Interviewer: The target is a LytTr DNA-binding domain-containing protein from Bacillaceae: MPVPYEEVMFLEAHNRKTWVQSERGTGTHKFTLSEVEFHLPEEMFLRCHRSYIINVNYIVEIQPDSHSTFLLVMKDGTKIPVSQTYASQFRRILSF

The starting binder is a nanobody, numbered sequentially rather than by an antibody scheme: EVQLVESGGGLVQPGGSLRLSCAASGVTGRIAYSGWFRQAPGKGREFVATHLSLKSGARTNYADSVKGRFTISRDNAGNSVYLQMNSLRAEDTAVYYCLFFVFLDNDPDGSEEYWGQGTQVTVSS

Here is the predicted structure of the unmutated complex.
Amino acid sequence: MPVPYEEVMFLEAHNRKTWVQSERGTGTHKFTLSEVEFHLPEEMFLRCHRSYIINVNYIVEIQPDSHSTFLLVMKDGTKIPVSQTYASQFRRILSF
Amino acid sequence: EVQLVESGGGLVQPGGSLRLSCAASGVTGRIAYSGWFRQAPGKGREFVATHLSLKSGARTNYADSVKGRFTISRDNAGNSVYLQMNSLRAEDTAVYYCLFFVFLDNDPDGSEEYWGQGTQVTVSS
Repeated sequence: MPVPYEEVMFLEAHNRKTWVQSERGTGTHKFTLSEVEFHLPEEMFLRCHRSYIINVNYIVEIQPDSHSTFLLVMKDGTKIPVSQTYASQFRRILSF
Repeated sequence: EVQLVESGGGLVQPGGSLRLSCAASGVTGRIAYSGWFRQAPGKGREFVATHLSLKSGARTNYADSVKGRFTISRDNAGNSVYLQMNSLRAEDTAVYYCLFFVFLDNDPDGSEEYWGQGTQVTVSS
């Protein structure tokens, strides 16, 4: 259902569904992460893992995980990995 | 050696204000994220405020318990972060820690999280 982009914390591909975690609760989306990614505002959302798209406005901490990878702690306490495949893109959007 | 030094803590009455400062020295890299966490006696460390530096502009975030009363800011010319705390309450009593997340200059894949030693804030009537 229509949740404002501002309230979406992250999307997760799990059990062959696209889950939407928002301030209003958990919902589903009919499109895959790859399909949804192209329709989300680029300044707000980032694909950080094959299973996750996150809203940068809900990141409350970034932790090193291993060399070249990170964990994002979201406002609800969820820890989301930035995998090696996506790490360079993540570094580019952060301050230079 | 990187060191983060917090200052500005102390004893204050309810309703009062404090301004915390955190100055980093020895940082060789880009500070992508900075923030404040706190730990009250007998409790875990909790998020207070963050400042995330993005190319598209900064993003700030606050714990619900402090939103509207606390303001995080960062000195772009230096490696300092601040927390303005207004309308202080007894439940704000805690040790406050600053934190920087840095992309290292000498390792293109390297990053590091640095924490300060903490500064005590006590709100008591």

Designer: Every structure and binding outcome here is a prediction, and nothing is measured.

Interviewer: The first trial is F103L in the binder's CDR3, where the phenylalanine rests against target F70, R91 and L94. Does it strengthen the predicted hold on the target?

Designer: Yes, it does, and this variant becomes the current lead. Leucine keeps target R91 and L94 but gives up F70. A smaller hydrophobic side chain may fit more easily, though the contacts alone don't explain the gain.

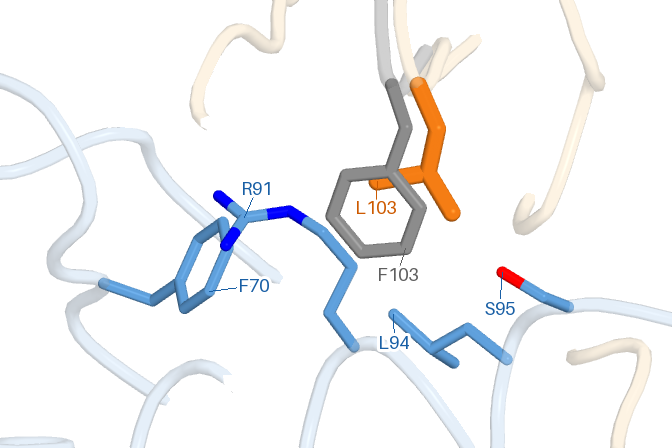
F103L, with the old side chain gray, the new one orange, and target F70, R91, L94 and S95 blue. Only one of the repeated predictions is pictured each time, with dashes for its possible hydrogen bonds; the text goes by what most predictions agree on, which may be fewer bonds.

Interviewer: In CDR2, binder T50 sits against target V60. Is T50D good or bad for predicted binding?

Designer: Very bad. No reliable bound arrangement emerges. The likely problem is that a charged carboxylate must shed water to lie against valine, which offers nothing in return.

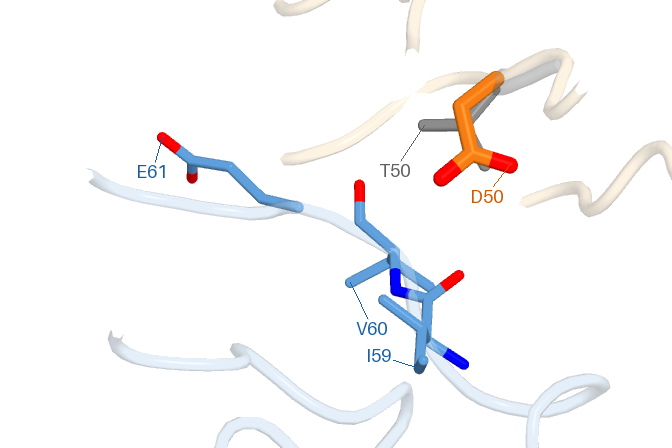
T50D laid onto the earlier design's pose, beside target I59, V60 and E61.

Interviewer: Next come R30Y, F101E, L103E and D109L together. On the target, binder R30 touches S95 and F96; F101 covers I62, P64 and F70; L103 meets R91 and L94; and D109 contacts S68 and R91. Is this variant predicted to bind more tightly than the current lead?

Designer: No, modelled binding is far weaker, with no dependable pose. Two glutamates facing largely hydrophobic surface are plausible culprits, but the four mutations can't be separated.

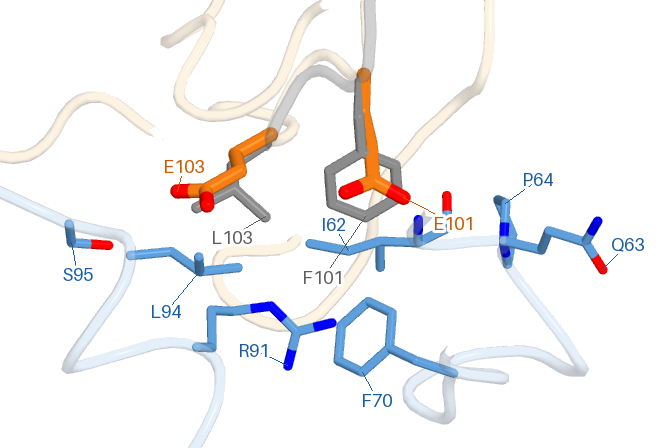
F101E and L103E overlaid on the earlier pose, near target I62, P64, F70, R91 and L94.

Interviewer: Now take S34M, S53R, D105P and E113N. Binder S34 and D105 make no steady contact, S53 grazes target I93, L94 and F96, and E113 touches target P64 near E61. Is predicted binding preserved?

Designer: Preserved and improved, so all four join the current lead. Binder N113 keeps target P64 and hydrogen-bonds to the I62 backbone, while binder R53 only skims the surface and M34 and P105 still lack steady contacts. Removing a negative charge beside target E61 may help, though that mutation isn't tested alone.

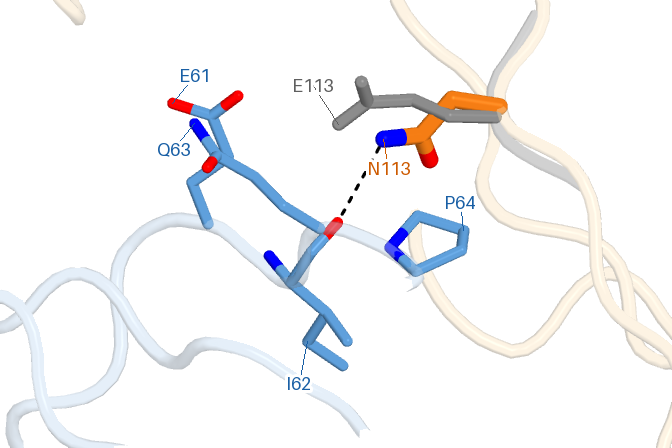
E113N beside target E61, I62, Q63 and P64.

Interviewer: The next trial combines R53S, L103F, S111I and N113Q. Binder R53 and S111 make only glancing contact, L103 touches target L94, and N113 has that backbone bond. Do these mutations strengthen the modelled hold?

Designer: No, predicted binding gets weaker. Binder S53 bonds to the target's S95 backbone, and both F103 and I111 reach target F70. But binder Q113 lacks the bond to target I62, and F101 loses target P64 and F70. The added bulk may displace binder F101.

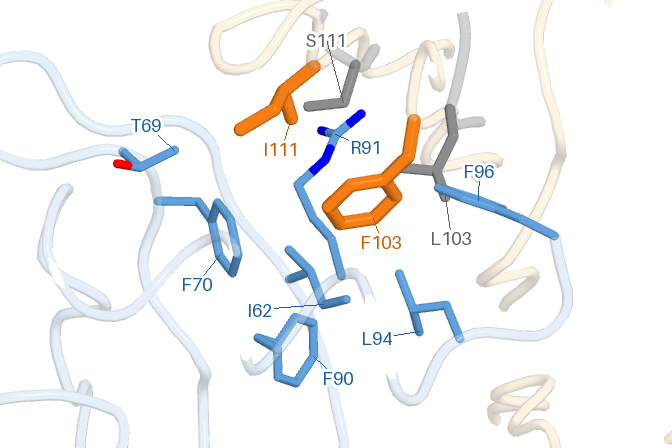
L103F and S111I among target I62, F70, F90, R91, L94 and F96.

Interviewer: Consider R53Y, L54M, K55Q and P108A. Binder R53 skims target I93 and L94, L54 lies against V56 and I93, and the backbones of binder K55 and P108 bond to target I93 and R91, respectively. Good or bad for binding?

Designer: Very bad, by prediction. Binder M54 and Q55 retain the old contacts and Y53 gains target S95 and F96. However, binder A108 and D109 both lack the earlier bonds to target R91. Losing proline's rigidity might loosen CDR3, but no single mutation can be blamed.

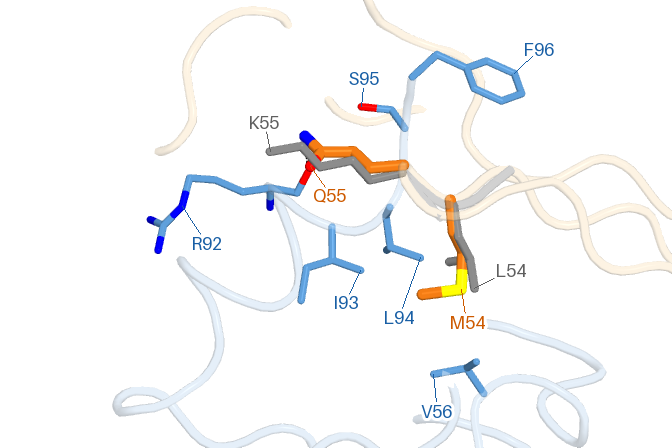
L54M and K55Q with target V56 and R92 through F96.

Interviewer: Binder K55 also leans on target I93, besides pairing with its backbone. Does the K55G variant bind more tightly than the current lead?

Designer: No, binding is predicted to be weaker. The backbone bond survives, but the packing against target I93 goes. Glycine probably leaves too little to rest there, and may make the loop more flexible.

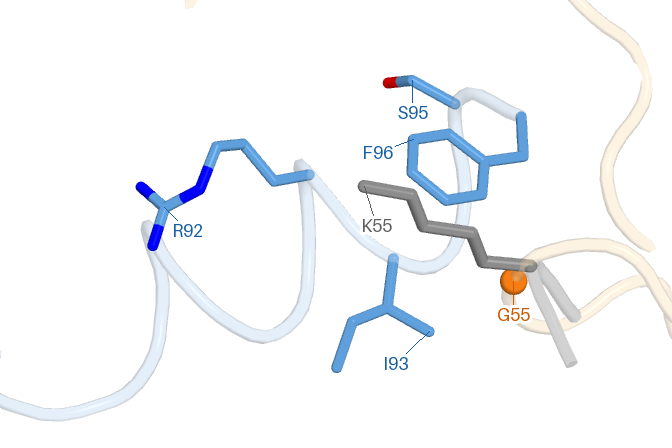
K55G near target R92, I93, S95 and F96.

Interviewer: In CDR1, binder Y33 contacts target V60 and E61 and hydrogen-bonds to the V60 backbone. Is binding preserved with Y33K?

Designer: Yes, essentially preserved in the prediction, and the current lead stays. Lysine bonds to the target's I59 backbone and lies along I59, V60 and I62. Binder F37, T50 and L52 each lose a contact, so gains and losses may cancel.

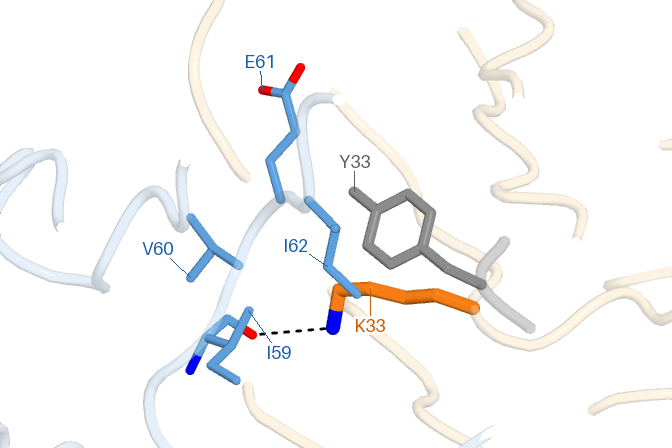
Y33K alongside target I59, V60, E61 and I62.

Interviewer: Binder L52, in CDR2, nestles against target I59. Does L52R strengthen the hold?

Designer: No, computed binding gets much weaker. Arginine hydrogen-bonds to target N57 and the V56 backbone, but leaves I59, and binder R59 and N61 lose contacts too. The new polar bonds apparently can't replace a compact hydrophobic fit.

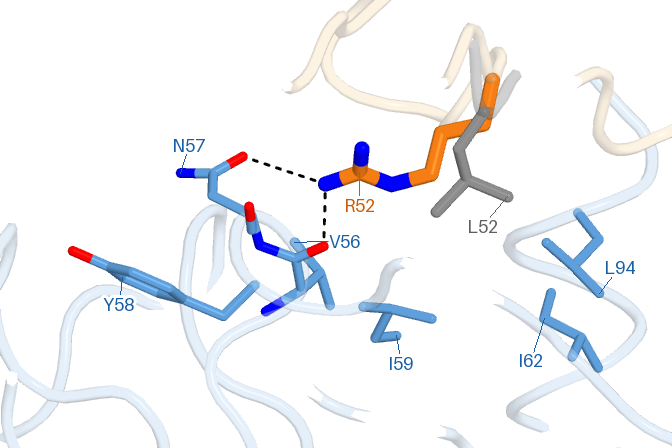
L52R with target V56, N57, Y58, I59, I62 and L94.

Interviewer: T50D comes up again, now on the current lead, where the threonine still touches target V60. Good or bad?

Designer: Very bad again for predicted binding. This time there is a pose, but aspartate hardly reaches target I59 and V60, and binder Y33 loses its packing against V60. That suggests this patch accommodates a carboxylate poorly.

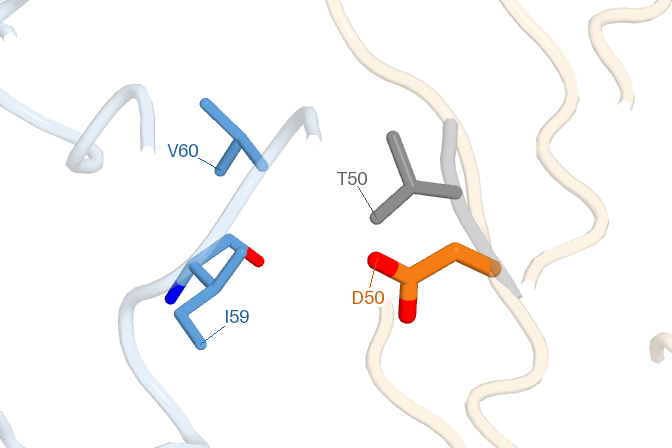
T50D next to target I59 and V60.

Interviewer: T50E puts a longer side chain at that same contact with target V60. Does it bind more tightly than the current lead?

Designer: No, expected binding is far weaker, and the binder finds no convincing placement. Extra reach doesn't help, which points to the charge as the shared problem.

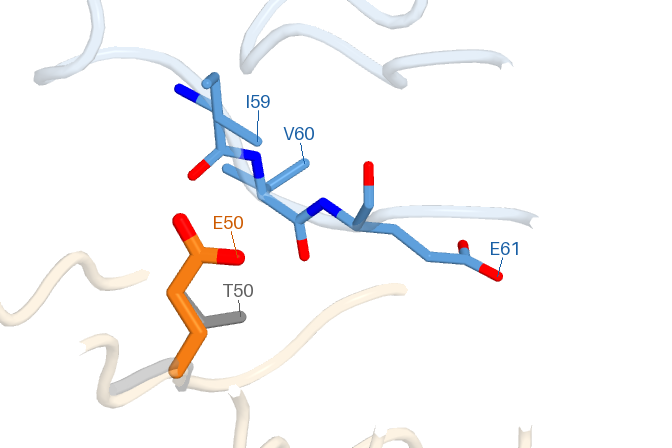
T50E superimposed on the earlier pose, with target I59, V60 and E61.

Interviewer: Y33F removes the hydroxyl from the tyrosine that touches target V60 and E61 and bonds to the V60 backbone. Is binding preserved?

Designer: Yes, predicted binding is essentially preserved, and the current lead is unchanged. Phenylalanine covers target V60, E61 and I62 without the hydrogen bond, so that bond appears dispensable.

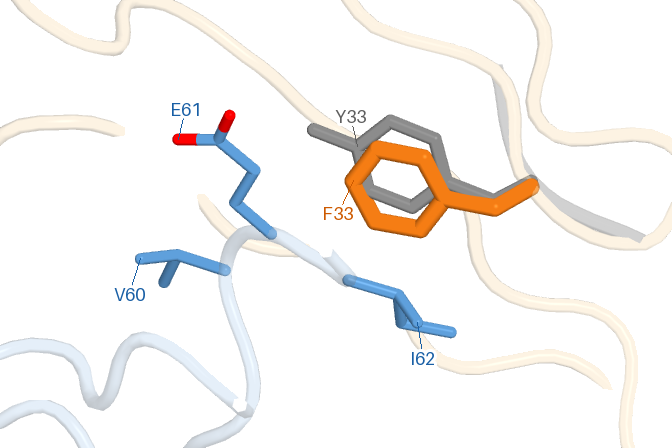
Y33F beside target V60, E61 and I62.

Interviewer: In CDR3, binder F101 spans target I62, P64 and F70. Does F101P strengthen the hold?

Designer: No, modelled binding drops sharply. Proline merely brushes target I62. It probably can't fill the space the ring occupies, and its constrained backbone may also reshape the loop.

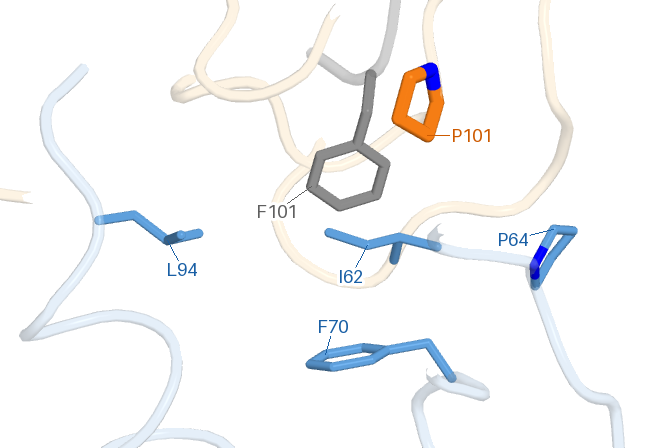
F101P facing target I62, P64, F70 and L94.

Interviewer: Binder S111, in the same loop, only grazes target P64 and F70. Is S111F good or bad for binding?

Designer: Bad, according to the prediction. The ring reaches target P64, S68 and F70, but binder L99 loses target E61, and binder D109 loses its backbone bond to target R91. As in the trial containing S111I, bulk here may disturb other CDR3 contacts.

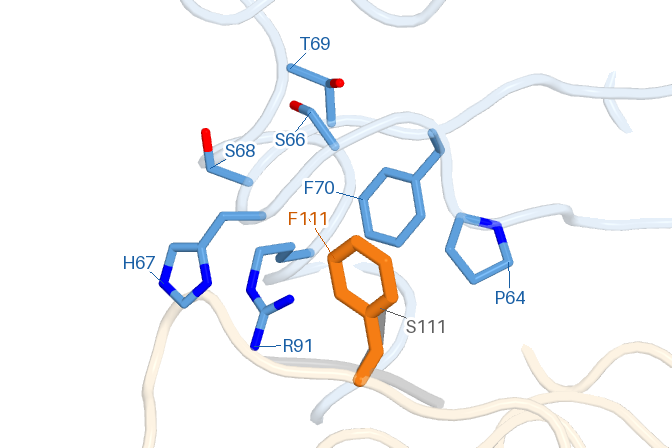
S111F near target P64, S68, F70 and R91.

Interviewer: Y33L replaces the tyrosine lying against target V60 and E61. Does this variant bind more tightly than the current lead?

Designer: Yes, it is predicted to bind more tightly, and it becomes the current lead. Leucine contacts target E61 and I62, while binder T50 takes over the hydrogen bond to the target's V60 backbone. Since lysine and phenylalanine bring no gain, leucine's shorter, branched shape may be what lets its neighbor settle in.

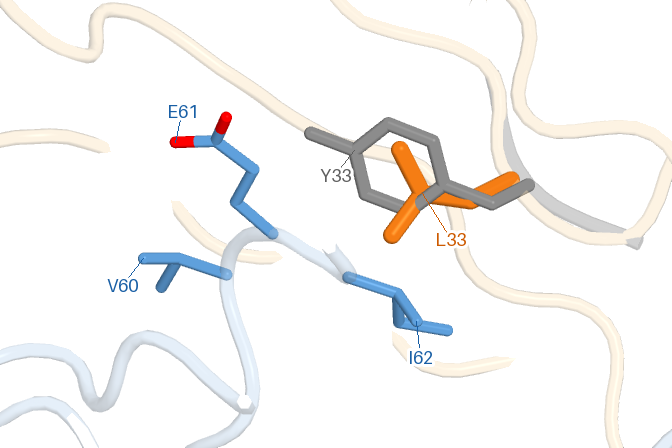
Y33L with target V60, E61 and I62.

Interviewer: Next are R30N, R59Q, E112Y and N113T. Binder R30 bonds to the target's L94 backbone and touches S95 and F96. Binder R59 bonds to target E43 and N57, E112 skims P64, and N113 bonds to I62. Is binding preserved?

Designer: No, predicted binding is greatly reduced. Binder N30 keeps its bond but loses the packing, Q59 loses target E43, T113 loses the bond to target I62, and Y112 remains peripheral. Shorter side chains at 30, 59 and 113 may fall short of their partners, though their separate costs are unknown.

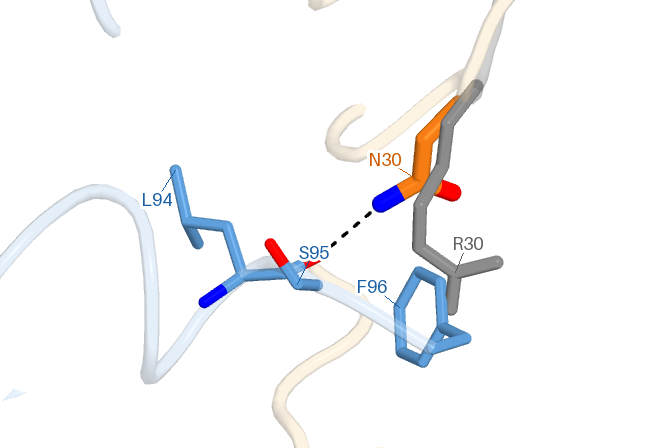
R30N beside target L94, S95 and F96.

Interviewer: Binder T50 now both touches target V60 and bonds to its backbone. Does T50V strengthen the hold?

Designer: No, computed binding stays roughly where it is, so threonine remains. Valine keeps the packing without the bond. Taken with the acidic variants, this suggests that being small and uncharged matters more than having a hydroxyl.

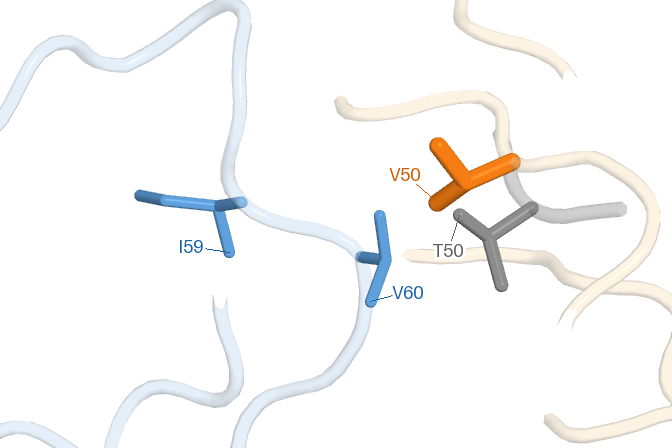
T50V next to target I59 and V60.

Interviewer: Binder K55 now rests on target I93 and F96 and still pairs with the I93 backbone. Good or bad for binding: K55S?

Designer: Neither, in the prediction, so lysine stays. Serine keeps all those contacts. Length and positive charge seem unnecessary, although the glycine result suggests some side chain is useful.

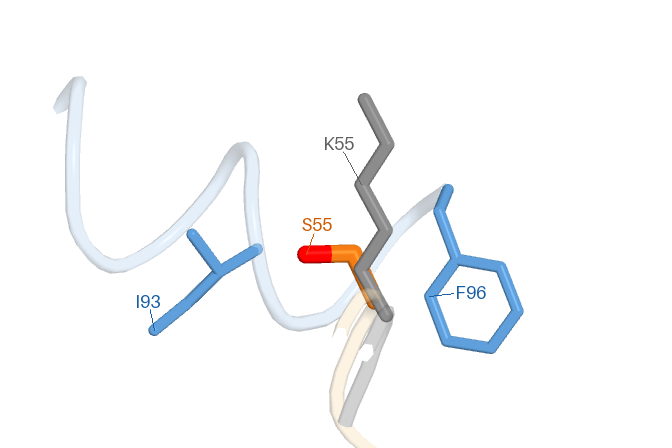
K55S with target I93 and F96.

Interviewer: Which design is best overall?

Designer: The one carrying Y33L, S34M, S53R, F103L, D105P and E113N. It is predicted to bind far better than the starting nanobody, with a confidently modelled interface.

Its sequence is: EVQLVESGGGLVQPGGSLRLSCAASGVTGRIALMGWFRQAPGKGREFVATHLRLKSGARTNYADSVKGRFTISRDNAGNSVYLQMNSLRAEDTAVYYCLFFVLLPNDPDGSENYWGQGTQVTVSS

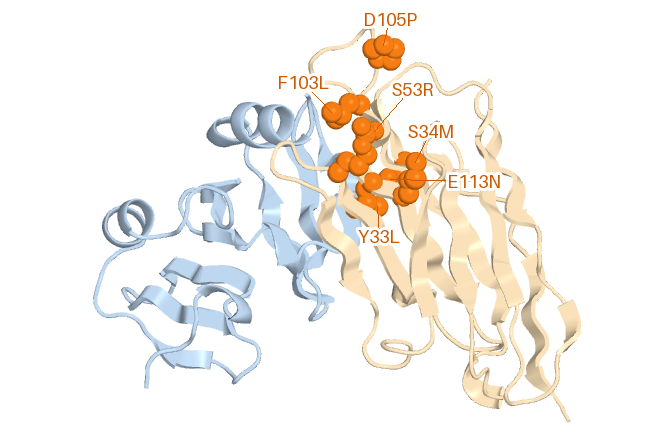
The whole final complex, with the target pale blue, the binder pale orange, and side chains that differ from the start as orange spheres.

Interviewer: What does this target want from a binder?

Designer: The predictions favor well-fitted hydrophobic side chains along the target's I59 to P64 stretch and around F70 and L94. On the binder, that means leucine at 33 and 52, a small uncharged threonine or valine at 50, phenylalanine at 101, and leucine rather than phenylalanine at 103.

Around that core, they favor hydrogen bonds to the target's backbone. Binder position 55 pairs with target I93 and accepts lysine or serine. Binder R30, R59 and N113 also look worth keeping, as does P108 beside target R91, though their evidence comes only from combined mutations.

The predictions disfavor acids at binder position 50, arginine at 52, glycine at 55, proline at 101 and bulk at 111. New contacts are often poor compensation when established ones are lost.